A phenylalanine stands where a glycine-rich loop turns into a β-strand, at one end of this binding site. The target is the N-terminal domain of a bacterial polymerase/histidinol phosphatase family protein, and the binder is a 90-residue minibinder. All structures and outcomes here are computed, and no binding has been measured.

Target: MASTRSGYGSSGGGFTILKSIELDILETGKLDLPDDVLAEADYVVATIHYGTNQPKEELTRRLVGAAEHRWIDAIGHPTGRLLGKREPYPLDFDALCRACAGAGCLLELNGHPERMDLPDTLAAAAQRQGVRFVLSTDSHQPNNLVFMKYAVDLARRAGLEARDILNTRPLEEFRKGLKRAAR

Starting binder: MIDIDELEEEFDEADSPEEVLKAVKKYTNRLYREYDVKILSFNVYVDYDGEAKLSVILFFRRADGGIEEVVFDFELDLDEALEILKRLDE

Co-folded model of the target and the binder:
Amino acid sequence: MASTRSGYGSSGGGFTILKSIELDILETGKLDLPDDVLAEADYVVATIHYGTNQPKEELTRRLVGAAEHRWIDAIGHPTGRLLGKREPYPLDFDALCRACAGAGCLLELNGHPERMDLPDTLAAAAQRQGVRFVLSTDSHQPNNLVFMKYAVDLARRAGLEARDILNTRPLEEFRKGLKRAAR
Amino acid sequence: MIDIDELEEEFDEADSPEEVLKAVKKYTNRLYREYDVKILSFNVYVDYDGEAKLSVILFFRRADGGIEEVVFDFELDLDEALEILKRLDE
Repeated sequence: MASTRSGYGSSGGGFTILKSIELDILETGKLDLPDDVLAEADYVVATIHYGTNQPKEELTRRLVGAAEHRWIDAIGHPTGRLLGKREPYPLDFDALCRACAGAGCLLELNGHPERMDLPDTLAAAAQRQGVRFVLSTDSHQPNNLVFMKYAVDLARRAGLEARDILNTRPLEEFRKGLKRAAR
Repeated sequence: MIDIDELEEEFDEADSPEEVLKAVKKYTNRLYREYDVKILSFNVYVDYDGEAKLSVILFFRRADGGIEEVVFDFELDLDEALEILKRLDE
């Protein structure tokens, strides 16, 4: 789940309520929430946290399947790496990028210091294939705003511009840019 | 200025959908009057084991013109977290 985002405010009044879901892609490739629940959200991120001992082809199929799923808007921390602790799981990254570009699914740039995922080199490669991005901090603690700065630094090192990163845009542009808005 | 610690304490005591929605409504009404708060985000995280966490994120403007995020996390059953999302449409 994207836990931190820049605020929007051209009007100076009223709240907008955003409903988002982050969920795991099961080892079978299934999502653990039904489609009607996912359709009701404003924004859904799919991730892999567990079951990473599968072969490259199965892990690739899990992520590609999610990227092509109608109600999955973004793939979170796509390599699964934890710096200093866990290597990225095996993945055909080019296949994932093709699926994301084709389906309009975003890739997350996660600025949590343990993740820094995607790495800047992979983000640059994905951008060249037409993939757009969302910044995330994966933060569960108060005052972790510094992690958004790290996500921005990742984007800068990858050579990304604001137009490549959907949650730097005004809220109306963000909503319209999501895969779910295209039908 | 609003006492952030006091707000956090009241959110920490909420442990049901009804209490979460009450706390959010109470404090968004107060925040609307005291700060230029723009976006209230409800994020449900569901892990592999079916545990759920609801994060409520408030964006508000400081006196110096900067924008600040405050995040509150609630440990809820999956059904409770989804009930909150459903009731937000009400």

In the starting model, the binder's first strand pairs with the target's strand from T16 to E22, while binder Y32, V37 and L40 gather around that phenylalanine, target F15. Each variant is built on and compared with the parent, meaning the best design so far.

## Position 36

What does D36V do to the binder's first strand?

Prediction: The edit is neutral, and the parent stays. Neither aspartate nor valine keeps a steady contact with the target, which suggests that the charge here matters little to the interface.

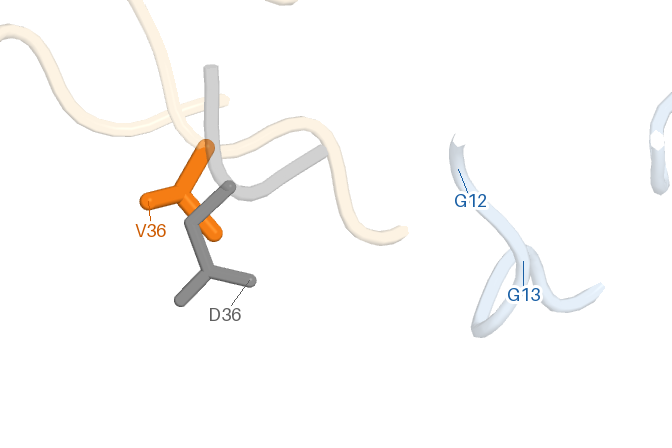
D36V near target G12 and G13, with the old side chain in gray, the new one in orange and target residues in blue. Throughout, dashed lines are the polar contacts of just the one model drawn; the text goes by what most predictions agree on, which may be fewer bonds.

## Positions 32 and 88

How does the binder fare with Y32F in its second helix and L88F in its third?

Prediction: The variant ranks lower and is dropped. In the parent, binder Y32 rests against target F15 and binder L88 against target K19. The variant cannot be placed reliably on the target, so it is unclear whether the lost hydroxyl or the added bulk is responsible.

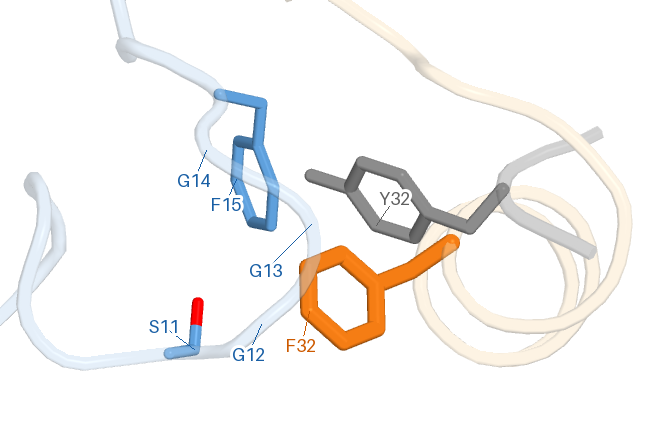
Y32F beside the target stretch from S11 to F15.

## Position 32

What about Y32M alone?

Prediction: This edit is beneficial and is carried forward. The tyrosine lies against target F15, whereas the methionine reaches both F15 and Y8. A flexible, nonpolar chain may fit around these target rings more easily than a rigid ring does.

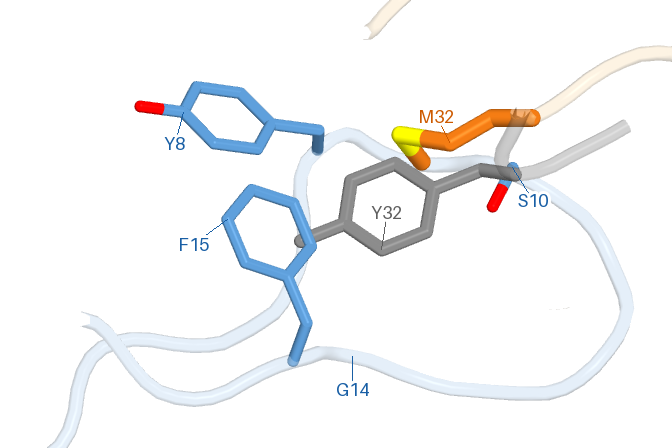
Y32M with target Y8, S10, G14 and F15.

## Positions 82 and 85

What happens with L82V and L85V in the binder's third helix?

Prediction: The pair strongly destabilizes the modelled complex and is not kept. Binder L82 normally meets target V37, and binder L85 meets target K19 and I21. With the valines, no dependable binding arrangement emerges. Valine is shorter and less suited to helices, so reach or helix stability could suffer at either position.

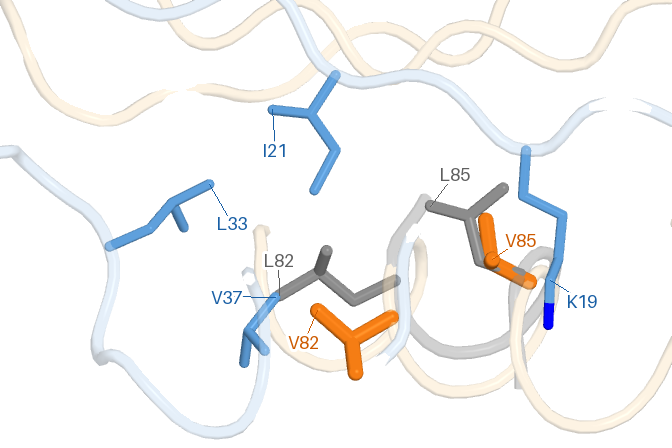
L82V and L85V facing target K19, I21, L33 and V37.

## Positions 37 and 43

How do V37N and N43D affect the binder's first strand?

Prediction: The variant ranks far lower, leaving the parent in place. Binder V37 sits against target F15, but the asparagine only grazes target G9. Binder N43 hydrogen-bonds to target S20, whereas the aspartate forms a salt bridge with target R5 and lies against L18.

The binder shifts, and its K38 and L40 lose their backbone bonds to target T16. Binder L40 also leaves target F15, although binder L31 and F42 move onto it and binder T28 meets target I17. These new contacts apparently cannot make up for the disturbed strand pairing.

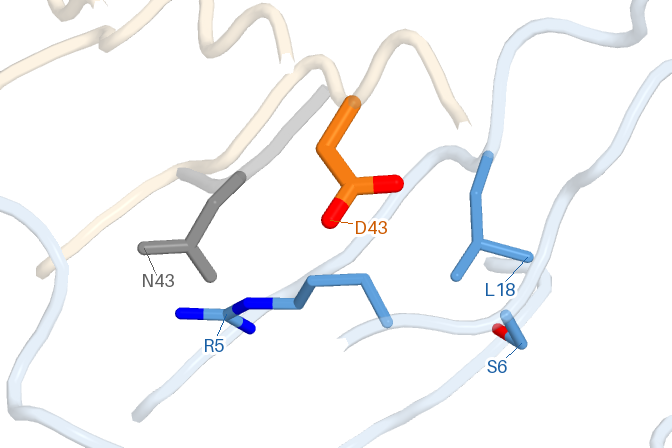
N43D with target R5, S6 and L18, the old binder overlaid on the new pose.

## Positions 11 and 59

What follows from F11L in the binder's first helix and F59Y in its second strand?

Prediction: Together they are beneficial, and both join the parent. Neither position touches the target steadily before or after, so direct contacts do not explain the gain. The binder does shift on the target, perhaps because its internal packing changes.

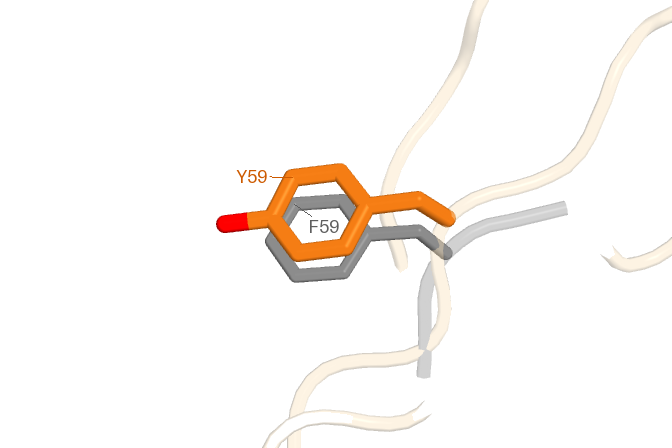
F59Y, with no target residue close enough to be drawn.

## Position 40

What is the effect of L40V in the binder's first strand?

Prediction: L40V stabilizes the modelled complex and is retained. Like the leucine, the valine lies against target F15 and makes backbone hydrogen bonds to T16 and L18. Elsewhere, binder K25 gains a contact with target Y8. Valine's β-branched shape favors strands, and its smaller size may let the neighboring residues settle closer.

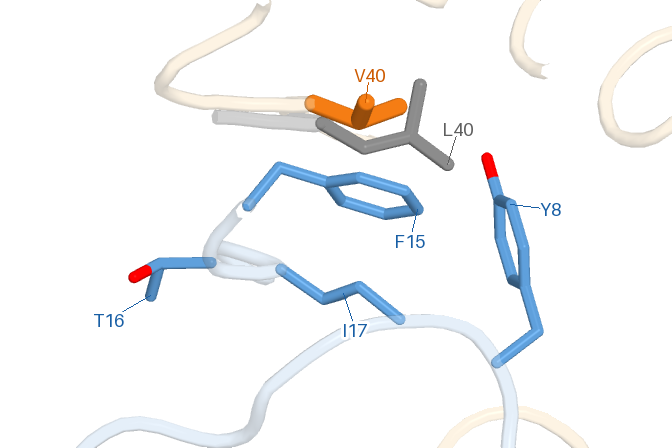
L40V with target Y8, F15, T16 and I17.

## Position 56

How does V56I play out in the binder's second strand?

Prediction: It is strongly deleterious and is discarded. Neither side chain has a steady target contact, yet the interface rearranges. Binder N29 gains a hydrogen bond and packing with target Y8, and binder M32 meets target G13. Meanwhile, binder V37 leaves target F15, binder F42 leaves target Y8, and binder V46 loses a backbone bond to target D24. The extra carbon may crowd the binder's interior and distort its binding face.

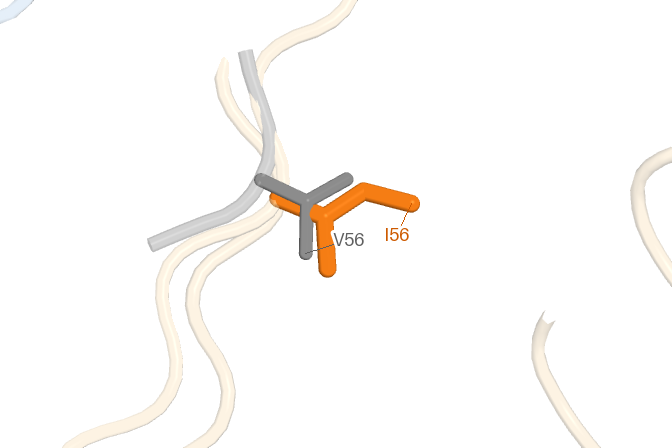
V56I, with no target residue near enough to appear.

## Positions 55 and 88

What comes of S55E in the binder's second strand with L88H in its third helix?

Prediction: This variant ranks well below the parent and is set aside. The serine has no steady target contact, and the glutamate merely brushes target S139 and H140. Binder L88, which now covers target Y8, I17 and K19, gives way to a histidine that scarcely reaches K19. Binder F42 also loses target Y8, and binder V46 and Y48 lose hydrogen bonds to target D24. Weaker nonpolar packing is a plausible cause, though the glutamate may contribute.

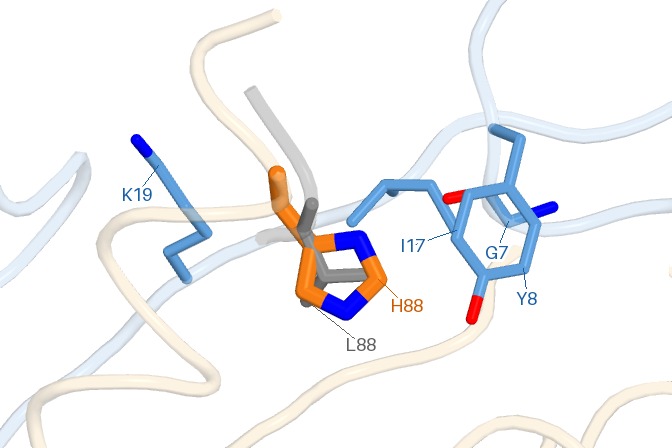
L88H with target G7, Y8, I17 and K19.

## Position 42

What does F42L do midway along the binder's pairing strand?

Prediction: The ranking falls steeply, and the phenylalanine stays. Binder F42 presses against target Y8 and I17 while its backbone bonds to L18 and S20. With leucine, the binder's placement becomes uncertain. Nonpolar character alone seems insufficient, and the ring's broad surface may be needed to fill this space.

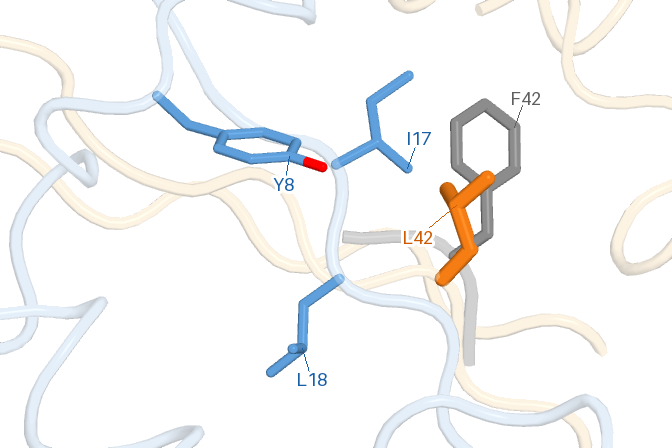
F42L with target Y8, I17 and L18.

## Position 85

How does the binder's third helix respond to L85K?

Prediction: The edit greatly destabilizes the modelled complex and is not adopted. The leucine lies against target K19 and I21, while the lysine variant has no reliable docked position. Lysine would bring a positive charge next to target K19 and onto a nonpolar patch. Along with the earlier valine pair, this suggests that the spot suits a full-sized, uncharged aliphatic side chain.

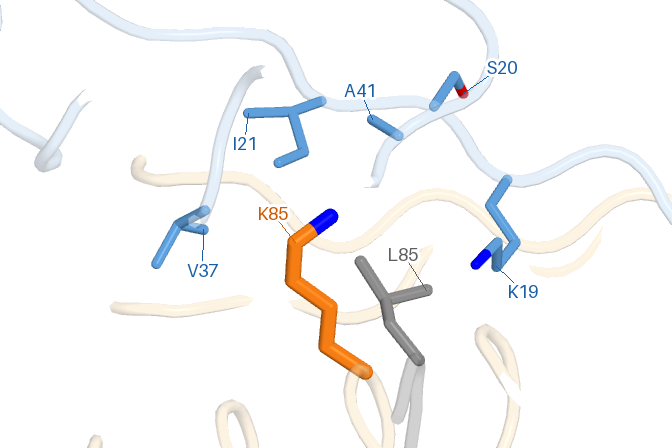
L85K with target K19, S20, I21, V37 and A41, the variant overlaid on the parent's pose.

## Position 24

What changes with V24I in the binder's second helix?

Prediction: The variant ranks lower, so valine remains. The valine lightly touches target Y8, and the isoleucine has no steady contact, although binder S41 gains one with target L18. These small differences do not clearly explain the decline.

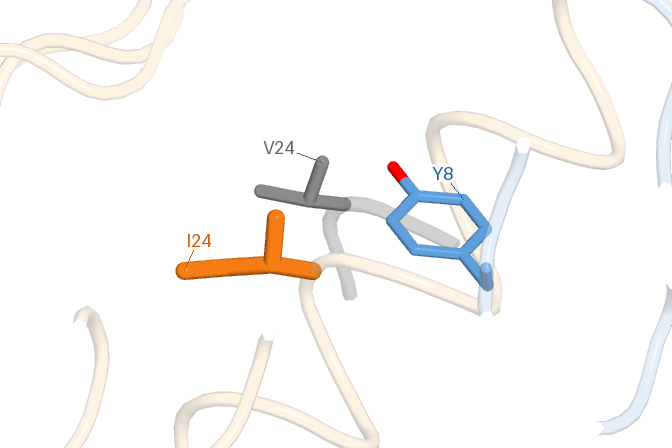
V24I near target Y8.

## Positions 45 and 88

Where do Y45R in the binder's first strand and L88V in its third helix leave the design?

Prediction: It ranks higher and becomes the parent. Binder Y45 lies against target E22 and H49 and hydrogen-bonds to the histidine. Arginine keeps that bond and the packing on E22, gives up the packing on H49, and adds a salt bridge to E22. Binder V88 still meets target I17 and K19, but both it and binder F42 lose target Y8. Pairing opposite charges is an appealing explanation, but neither edit is tried alone.

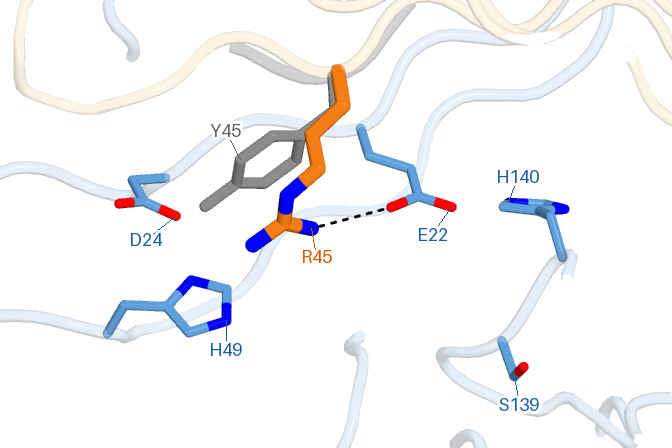
Y45R with target E22, D24, H49, S139 and H140.

## Position 36 again

What does D36G do in the binder's first strand?

Prediction: The edit is deleterious and is left out. Neither residue contacts the target steadily. Since valine is tolerated here in the starting design, the cost probably comes from glycine loosening the backbone rather than from the lost charge.

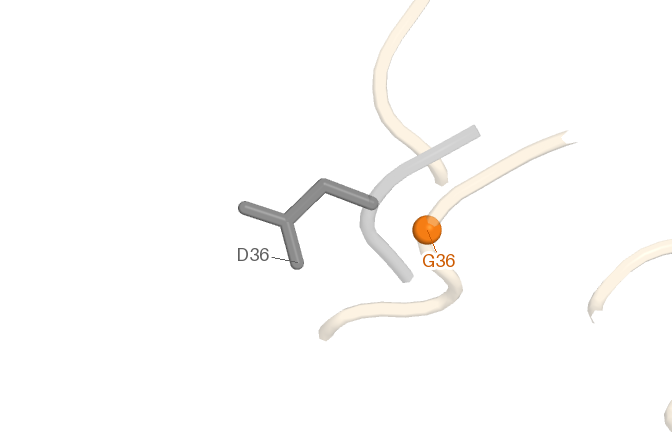
D36G, with no target residue within drawing range.

## Position 48

What is the result of Y48R in the loop after the binder's first strand?

Prediction: The ranking is about level, and the parent is unchanged. The tyrosine lies against target D24, L26 and Y50 and hydrogen-bonds to E27. Arginine keeps only the Y50 contact, and binder R45 loses its bond to target H49. The contacts do not explain why these losses cost so little.

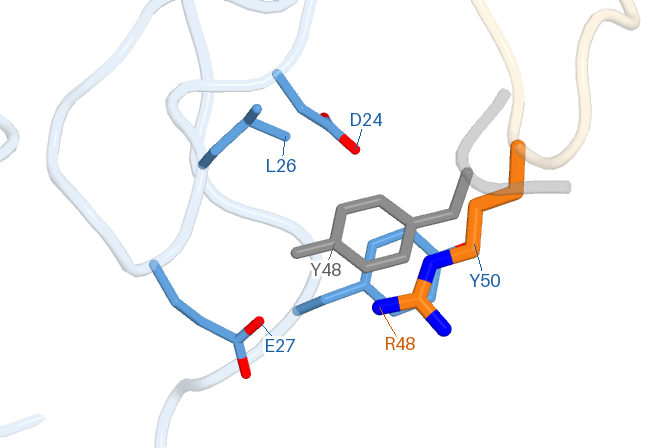
Y48R with target D24, L26, E27 and Y50.

## Positions 28 and 29

How do T28G and N29Q affect the binder's second helix?

Prediction: They are strongly deleterious as a pair, and neither is kept. Binder T28 nestles against target Y8 and F15, whereas glycine hardly reaches F15. Binder position 29 has no steady contact with either side chain. The binder shifts, bringing its M32 against target G14. Glycine may both leave a gap and weaken the helix, though its effect is not isolated.

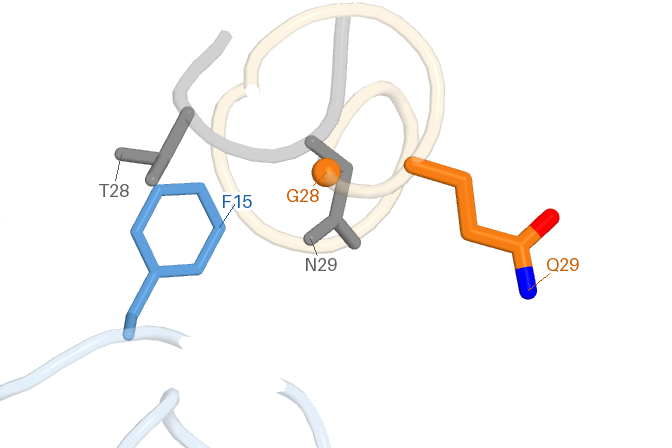
T28G and N29Q near target F15, the old binder overlaid on the new pose.

## What the predictions favor

The best design carries F11L, Y32M, L40V, Y45R, F59Y and L88V. It ranks far above the start, with a confidently predicted interface.

Final binder: MIDIDELEEELDEADSPEEVLKAVKKYTNRLMREYDVKIVSFNVRVDYDGEAKLSVILYFRRADGGIEEVVFDFELDLDEALEILKRVDE

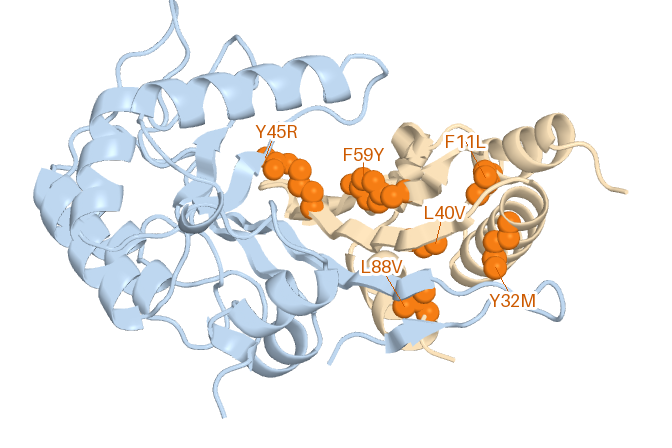
The final complex, with the target in pale blue, the binder in pale orange and side chains that differ from the start as orange spheres.

The predictions favor a binder strand whose residues 38 to 46 pair through the backbone with target T16, L18, S20 and E22. Around target F15, they favor compact or flexible side chains: binder T28, M32, V37 and V40. Binder F42 supplies a ring against target I17. Farther along, the surface is more polar, with binder N43 bonding to target S20 and binder R45 to target E22 and H49. Binder position 48 accepts tyrosine or arginine.

On the third helix, the favored face is aliphatic: binder L78, L82 and L85 meet target L33, V37 and I21 respectively, and binder V88 meets target I17 and K19. Binder D89 adds a salt bridge to that lysine.

The models argue against shrinking binder F42, putting lysine at 85, or shortening 82 and 85 together. They also disfavor glycine at 36 and extra bulk at 24 or 56, even though these positions make little or no target contact. Glycine at 28, asparagine at 37, aspartate at 43 and a ring at 88 deserve caution, but each is seen only alongside another edit.